Engineer: This site mixes greasy helical side chains with acids, arginines and a strand whose backbone offers hydrogen bonds. How does a small binder cover the nonpolar parts while satisfying the polar ones? The target is integration host factor subunit beta from Halomonas organivorans.

Target sequence: MTKSELIEQIAMRQPELSVKDVEAAVRMILDDITDTLADGGRVEIRGFGSFSLHYREPRIGRNPKTGEPVALDGKFVPHFKPGKELREQVDASRALGY

Our starting 64-residue minibinder: GKDIPARIFILKFKDKDGEDRLLVYIFPENSKDLFIYIIPADAPDKTVKVDINGQEYTIKIPDQ

The two are predicted to dock like this:
Amino acid sequence: MTKSELIEQIAMRQPELSVKDVEAAVRMILDDITDTLADGGRVEIRGFGSFSLHYREPRIGRNPKTGEPVALDGKFVPHFKPGKELREQVDASRALGY
Amino acid sequence: GKDIPARIFILKFKDKDGEDRLLVYIFPENSKDLFIYIIPADAPDKTVKVDINGQEYTIKIPDQ
């Protein structure tokens, strides 16, 4: 499902919101998540999961063309942790055959 | 403190089952964190609990 498809599906359920209103709301949600992480904050979405920053330590990688070692600096990267409800729904849908 | 000031934004919408819900954004003044809740639009108790650095706080959602 693409962002545009998501916006259309949500808008179909909103008698008082246009497609443009829903697009603006979706963009606001995504921008607020991005800005919170960029400022060093966490985002918690109840019943879904949380976003935070994890530090990736410096390491030795390889140049994919030459195979030679390359030093990779440490940096903060975004990380998503699924909540209990989300994990349980995924487990229920695929794991029941064992 | 048991309660903390927060900026709160609220949007009413219909969920996939056609029920009225509130999308609630909470920006606590003592944190850079964002909390996002979805609650029934007719919920009788409009308080939510947030965890900031291991401390639990209660935030009241303004009536609509």
């Amino acid at each position: 499902m693409t962002k545009s498809e998501l916006i259309e599906q949500i808008a179909m359920r909103q008698p008082e919101l246009s497609v443009k209103d829903v697009e603006a709301a979706v963009r606001m949600i995504l921008d607020d998540i991005t800005d919170t992480l960029a400022d060093g904050g966490r985002v918690e979405i109840r019943g879904f999961g949380s976003f935070s920053l994890h530090y990736r330590e410096p390491r030795i990688g390889r140049n994919p063309k030459t195979g030679e070692p390359v030093a990779l600096d440490g940096k903060f990267v975004p990380h998503f942790k699924p909540g209990k409800e989300l994990r349980e729904q995924v487990d229920a849908s695929r794991a029941l055959g064992y | 403190g048991k309660d903390i000031p927060a900026r709160i934004f609220i949007l009413k919408f219909k969920d996939k089952d056609g029920e009225d819900r509130l999308l609630v954004y909470i920006f606590p003044e003592n944190s850079k964190d964002l909390f996002i809740y979805i609650i029934p639009a007719d919920a009788p108790d409009k308080t939510v609990k947030v965890d900031i650095n291991g401390q639990e706080y209660t935030i009241k959602i303004p009536d609509q």

Analyst: Every structure and outcome here is computed, with a model judging the interface in place of any measurement. At the start, the binder's third strand pairs with the target's strand: binder Leu34 and Ile36 make backbone hydrogen bonds to target Arg42, Glu44 and Arg46. The binder's second strand lies against a target helix.

Engineer: The first round is Phe13→Gln/Tyr25→Asp. Binder Phe13 grazes target Gln14, while Tyr25 rests on target Ile29 and Asp32. What happens?

Analyst: The modelled interface holds about level, so the start remains the working design. Asp25 puts a negative charge near target Asp32, and binder Lys14 leaves target Pro15, but binder Leu11 gains contact with target Ala25, Met28 and Ile29. The gains and losses may cancel.

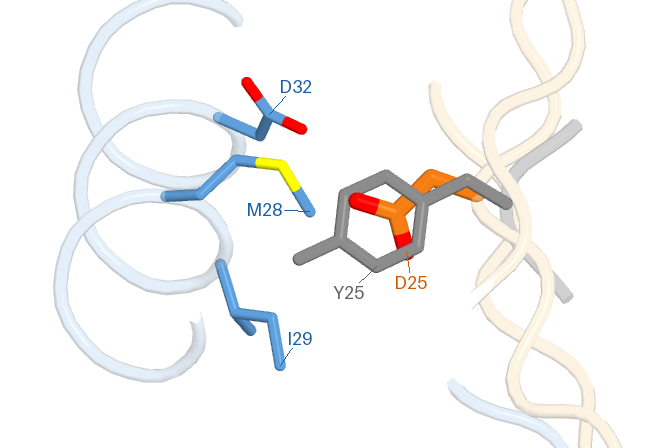
Tyr25→Asp beside target Met28, Ile29 and Asp32, with the old side chain gray, the new one orange and target residues blue. In every panel, a dashed line is a polar contact in that particular model; the text goes by what most predictions agree on, which may be fewer bonds.

Engineer: What about Asp33→Gln? This binder loop residue lies against target Arg42 and hydrogen-bonds to its backbone.

Analyst: That is computed to be unfavorable. Gln33 still touches Arg42, but the hydrogen bond is gone. The short carboxylate probably has a reach and charge that the longer, neutral amide cannot match.

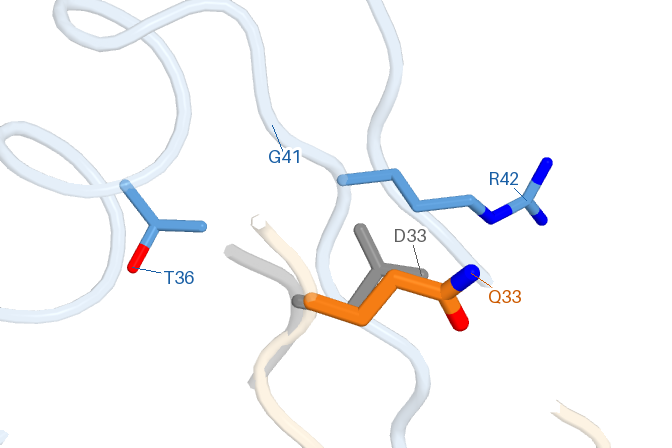
Asp33→Gln with target Thr36, Gly41 and Arg42.

Engineer: Take Tyr25→Phe/Asp33→Glu, changing the ring on target Ile29 and Asp32 and the acid at target Arg42.

Analyst: The modelled interface deteriorates, and the binder has no reliable placement from which to read contacts. Glutamate keeps the charge but adds a carbon, which might spoil the backbone hydrogen bond. The missing tyrosine hydroxyl could also matter.

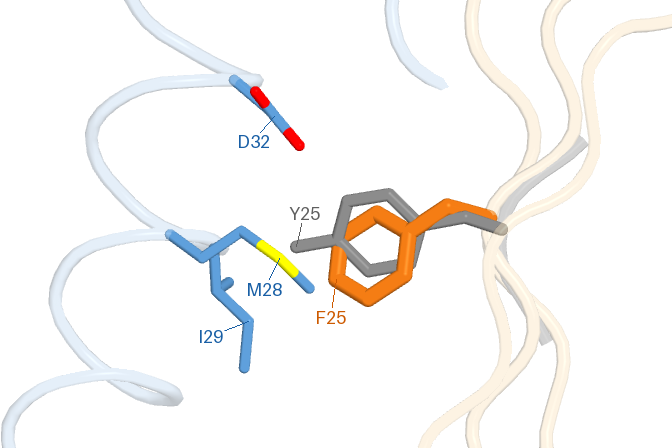
Tyr25→Phe near target Met28, Ile29 and Asp32.

Engineer: And Tyr25→Phe/Ile36→Glu? Besides pairing through its backbone, binder Ile36 sits against target Ile45.

Analyst: This pair is computed to be strongly unfavorable, and the pose is uncertain. A carboxylate pressed against isoleucine would give up water without finding a partner. That is a plausible cause, though Phe25 may contribute.

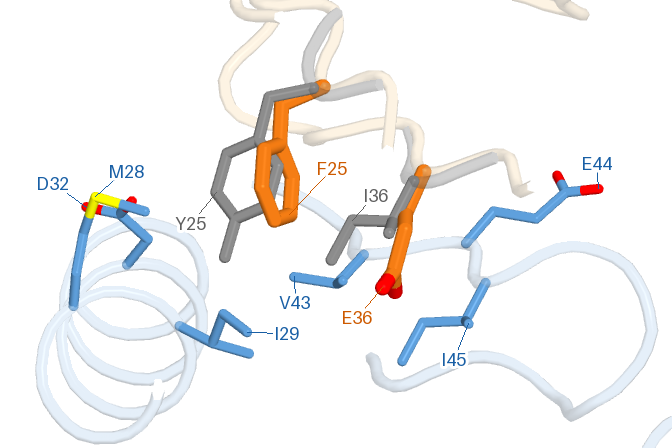
Ile36→Glu/Tyr25→Phe laid onto the earlier design's pose, with target Met28, Ile29, Asp32, Val43, Glu44 and Ile45.

Engineer: Next is Leu34→Ile/Asp51→Asn. The binder's Leu34 nestles among target Asp32, Thr36 and Val43, and its Asp51 only brushes target Arg42.

Analyst: The modelled interface deteriorates. Ile34 keeps the strand pairing but loses Thr36, and a new contact between binder Phe9 and target Met28 does not compensate. Branching nearer the backbone may fit this spot less well. Asn51 still brushes Arg42, though its lost charge could count too.

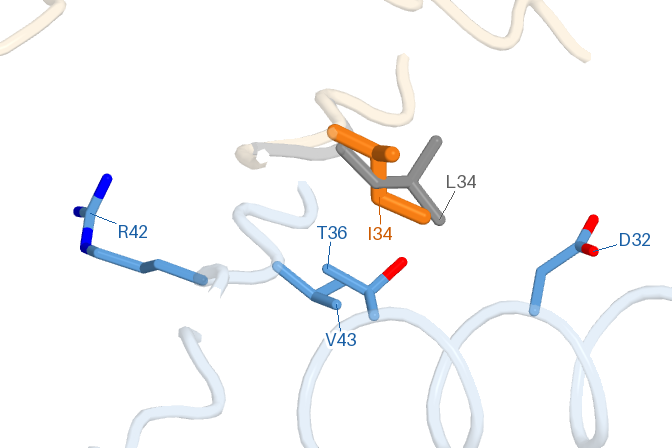
Leu34→Ile among target Asp32, Thr36, Arg42 and Val43.

Engineer: How about Leu23→Glu/Asp33→Glu? Binder Leu23 covers target Ile29, and Asp33 has its bond to the Arg42 backbone.

Analyst: The result is computed to be very unfavorable, with no dependable pose. Putting a charge against nonpolar Ile29 probably adds to any cost of lengthening Asp33, but the two effects cannot be separated.

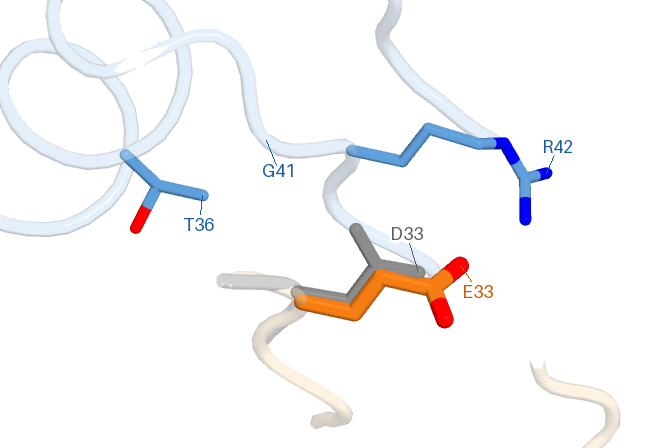
Asp33→Glu laid onto the earlier design's pose, with target Thr36, Gly41 and Arg42.

Engineer: Consider Lys16→Gln/Phe35→Glu. Binder Lys16 just reaches target Arg13, and Phe35 lies on target Glu44.

Analyst: The modelled interface deteriorates sharply, and the binder's position is unclear. Glu35 would replace a broad ring with an acid beside another acid, so repulsion is a reasonable suspect, although Gln16 is not cleared.

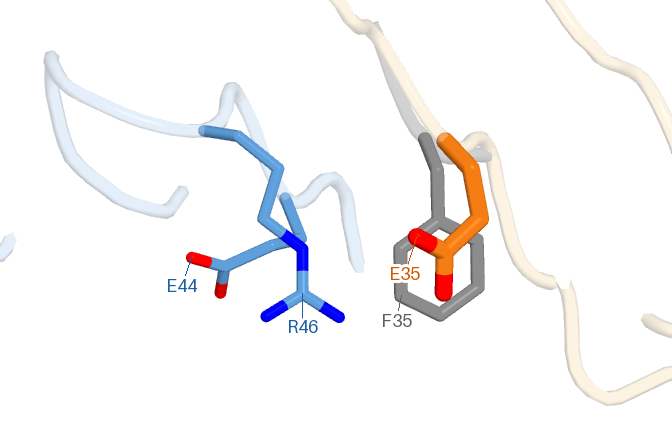
Phe35→Glu with target Glu44 and Arg46.

Engineer: What do Phe13→Lys/Lys16→Arg do? The old residues only skim target Gln14 and Arg13, respectively.

Analyst: Together they are computed to be strongly unfavorable, leaving no trustworthy pose. Such light contacts do not explain so large a loss. Extra positive charge near target Arg13, or a disturbed binder strand, are only guesses.

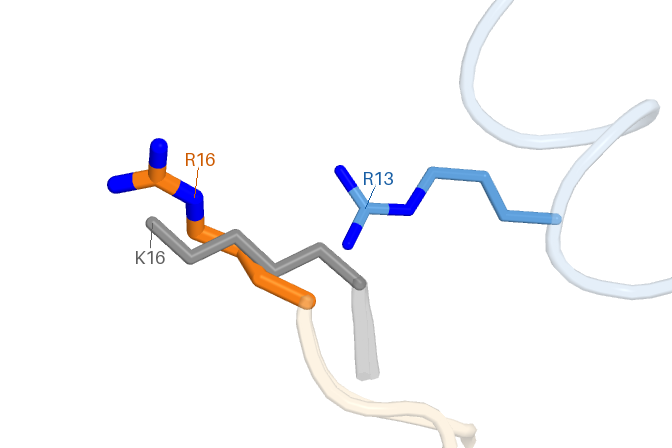
Lys16→Arg next to target Arg13.

Engineer: Now Asn30→Gly/Tyr37→Arg. Binder Asn30 sits in a loop with no lasting target contact, and Tyr37 leans on target Arg46.

Analyst: The modelled interface improves, and both edits enter the working design. Arg37 forms a salt bridge with target Glu44 and still lies against Arg46, despite their like charges. The bridge may outweigh that repulsion. Gly30 stays clear of the target but could help by easing the loop.

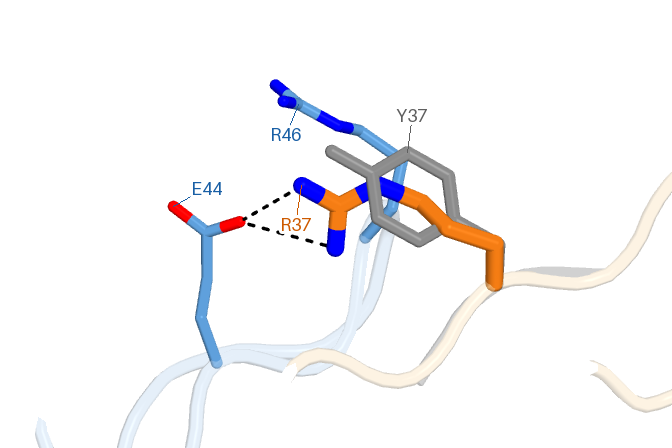
Tyr37→Arg with target Glu44 and Arg46.

Engineer: From there, what of Leu11→Asn/Phe27→Met? Binder Leu11 is at the fringe of target Ala25, and Phe27 at the fringe of target Thr36.

Analyst: They are computed to be unfavorable. Neither new residue keeps a steady contact, and binder Lys14, Lys16 and Leu23 lose their packing on target Pro15, Arg13 and Ile29. The original side chains may help seat the binder's sheet against the helices.

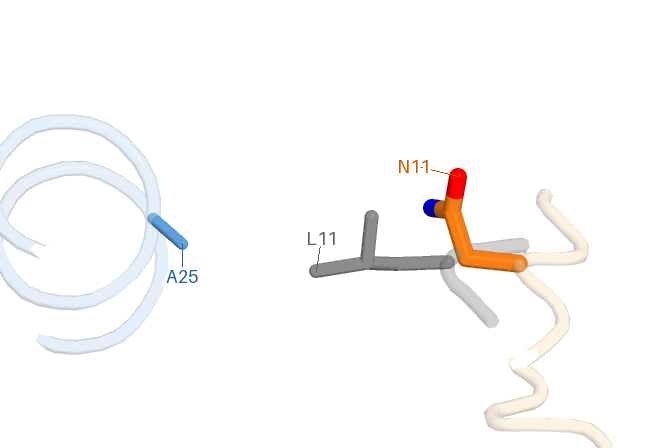
Leu11→Asn near target Ala25.

Engineer: Then Tyr25→Asn by itself, replacing the ring on target Ile29 and Asp32?

Analyst: This edit is computed to be favorable and joins the working design. Asn25 hydrogen-bonds to Asp32. Binder Phe27 also settles on Asp32 and Leu34 reaches target Ile33, while Lys16 slips off target Arg13. A small, neutral donor seems to suit the acid and let its neighbors close in. The earlier Asp25 was similar in size but brought like charge.

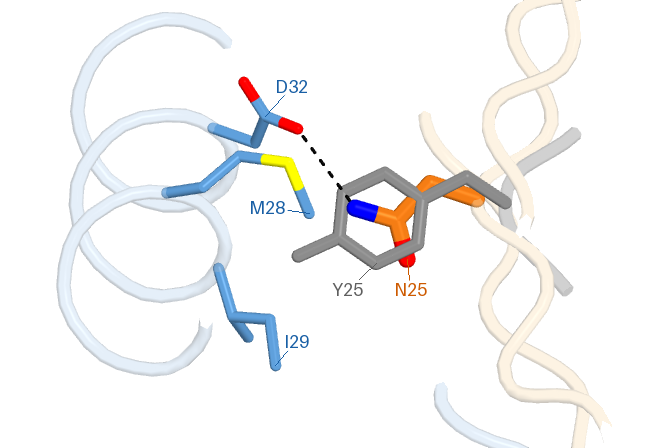
Tyr25→Asn with target Met28, Ile29 and Asp32.

Engineer: What happens with Asp33→Gln/Arg37→Phe? Asp33 bonds to the target's Arg42 backbone, and Arg37 bridges to Glu44 while touching Arg46.

Analyst: The modelled interface deteriorates greatly. Gln33 and Phe37 keep their packing on Arg42 and Arg46, but both the hydrogen bond and the salt bridge disappear. Gln33 was already unfavorable alone, and losing the bridge probably compounds that.

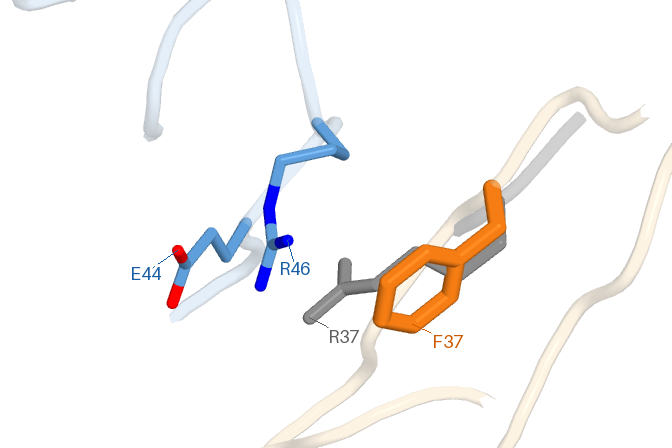
Arg37→Phe with target Glu44 and Arg46.

Engineer: And Phe35→Arg/Ile36→Phe, where the binder's paired strand meets target Glu44 and Ile45?

Analyst: That combination is computed to be highly unfavorable, and no pose can be trusted. Arginine near Glu44 sounds complementary, but it removes the ring there, and Phe36 may be too bulky for isoleucine's place. Either could upset the pairing.

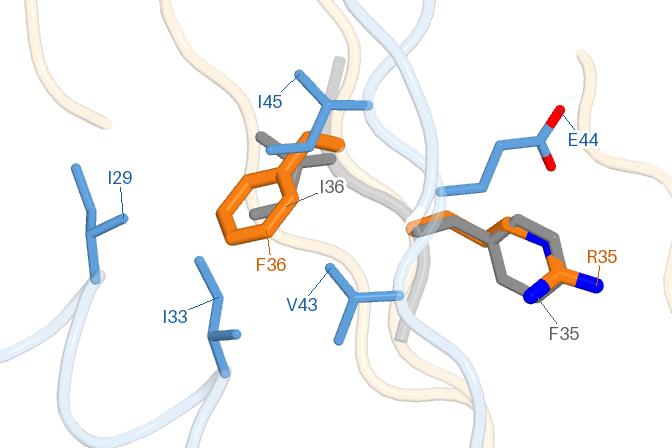
Ile36→Phe/Phe35→Arg with target Ile29, Ile33, Val43, Glu44 and Ile45.

Engineer: Take Leu11→Phe/Arg37→Asp. Leu11 makes slight contact with target Ala25, and Arg37 sits between target Glu44 and Arg46.

Analyst: The modelled interface improves, so the working design takes both. Phe11 packs against target Leu17 and Ala25. Asp37 trades the Glu44 bridge for one with Arg46, and binder Lys49 gains a backbone hydrogen bond to Arg46. Fuller nonpolar cover and relief from facing arginines could each contribute. Position 37 can apparently pair with either charged neighbor.

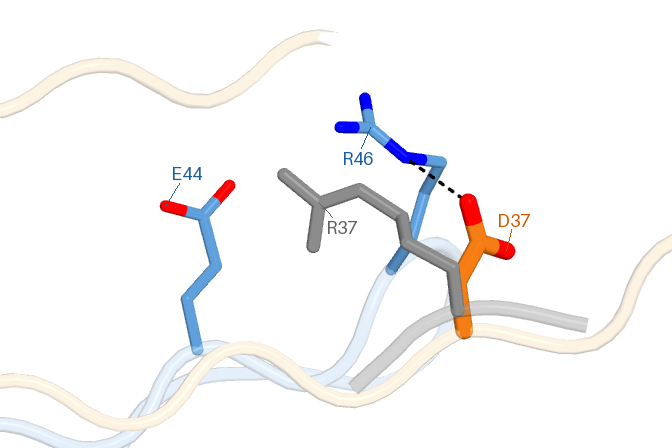
Arg37→Asp with target Glu44 and Arg46.

Engineer: What about Lys16→Ala? In the working design, Lys16 is back against target Arg13.

Analyst: The modelled interface is essentially unchanged, and Lys16 stays. Alanine hardly reaches Arg13, which suggests that this contact is worth little, perhaps because like charges offset the packing.

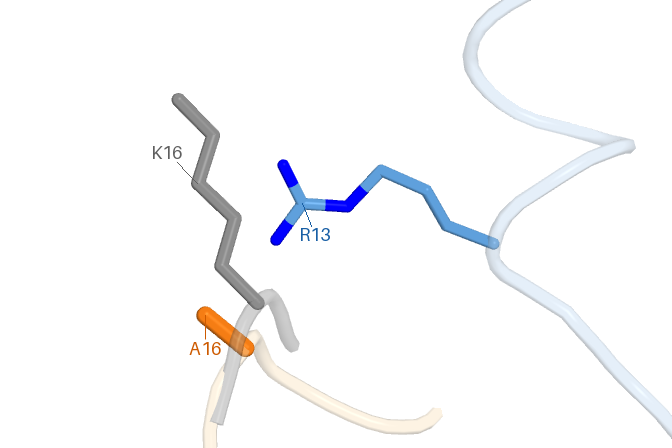
Lys16→Ala next to target Arg13.

Engineer: And Leu23→Tyr/Val48→Asn? Binder Leu23 rests on target Ile29, and Val48 grazes target Arg46.

Analyst: These are computed to be very unfavorable. Tyr23 still meets Ile29 and Asn48 even hydrogen-bonds to Arg46, but binder Phe11 loses target Leu17. The contacts only partly explain the drop. The larger ring might shift the sheet, or asparagine might weaken the binder's fourth strand.

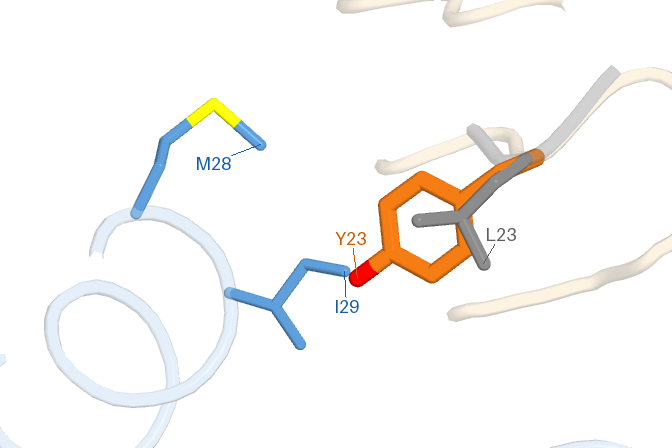
Leu23→Tyr with target Met28 and Ile29.

Engineer: Which design comes out best overall?

Analyst: The one carrying Leu11→Phe/Tyr25→Asn/Asn30→Gly/Tyr37→Asp. Its predicted binding is far better than the start's, and its interface is modelled with confidence.

Final sequence: GKDIPARIFIFKFKDKDGEDRLLVNIFPEGSKDLFIDIIPADAPDKTVKVDINGQEYTIKIPDQ

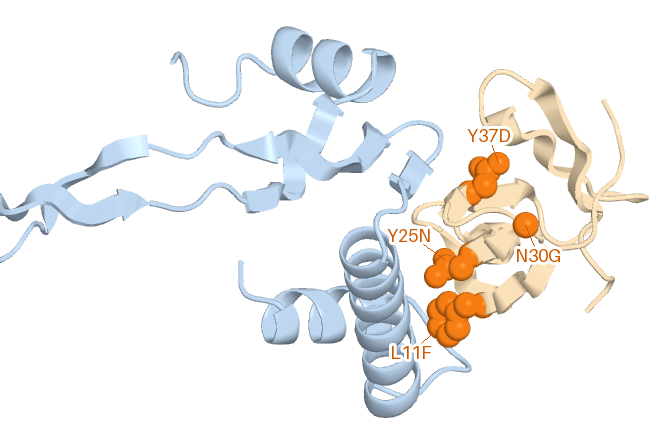
The whole final complex, with the target pale blue, the binder pale orange and side chains that differ from the start as orange spheres.

Engineer: So what does this target want from a binder?

Analyst: The predictions favor a binder strand paired with target Arg42 through Arg46, carrying Leu34 against Ile33, Thr36 and Val43, Phe35 over Glu44, and Ile36 against Ile33 and Ile45. Just before it, they favor the short Asp33, bonded to the Arg42 backbone. Just after it, position 37 does best with a charge that finds a partner, such as aspartate for Arg46.

Along the target's helices, they favor nonpolar cover, with binder Phe11 on Leu17 and Ala25 and binder Leu23 on Ile29, plus a small neutral donor, Asn25, for target Asp32. The side chain of binder Lys16 looks dispensable.

They argue against lengthening Asp33, placing acids against the target's isoleucines, or changing the shape or charge of binder positions 34 to 36. Most of those warnings come from paired edits, so the evidence for individual residues is clearest at Asn25 and Asp33.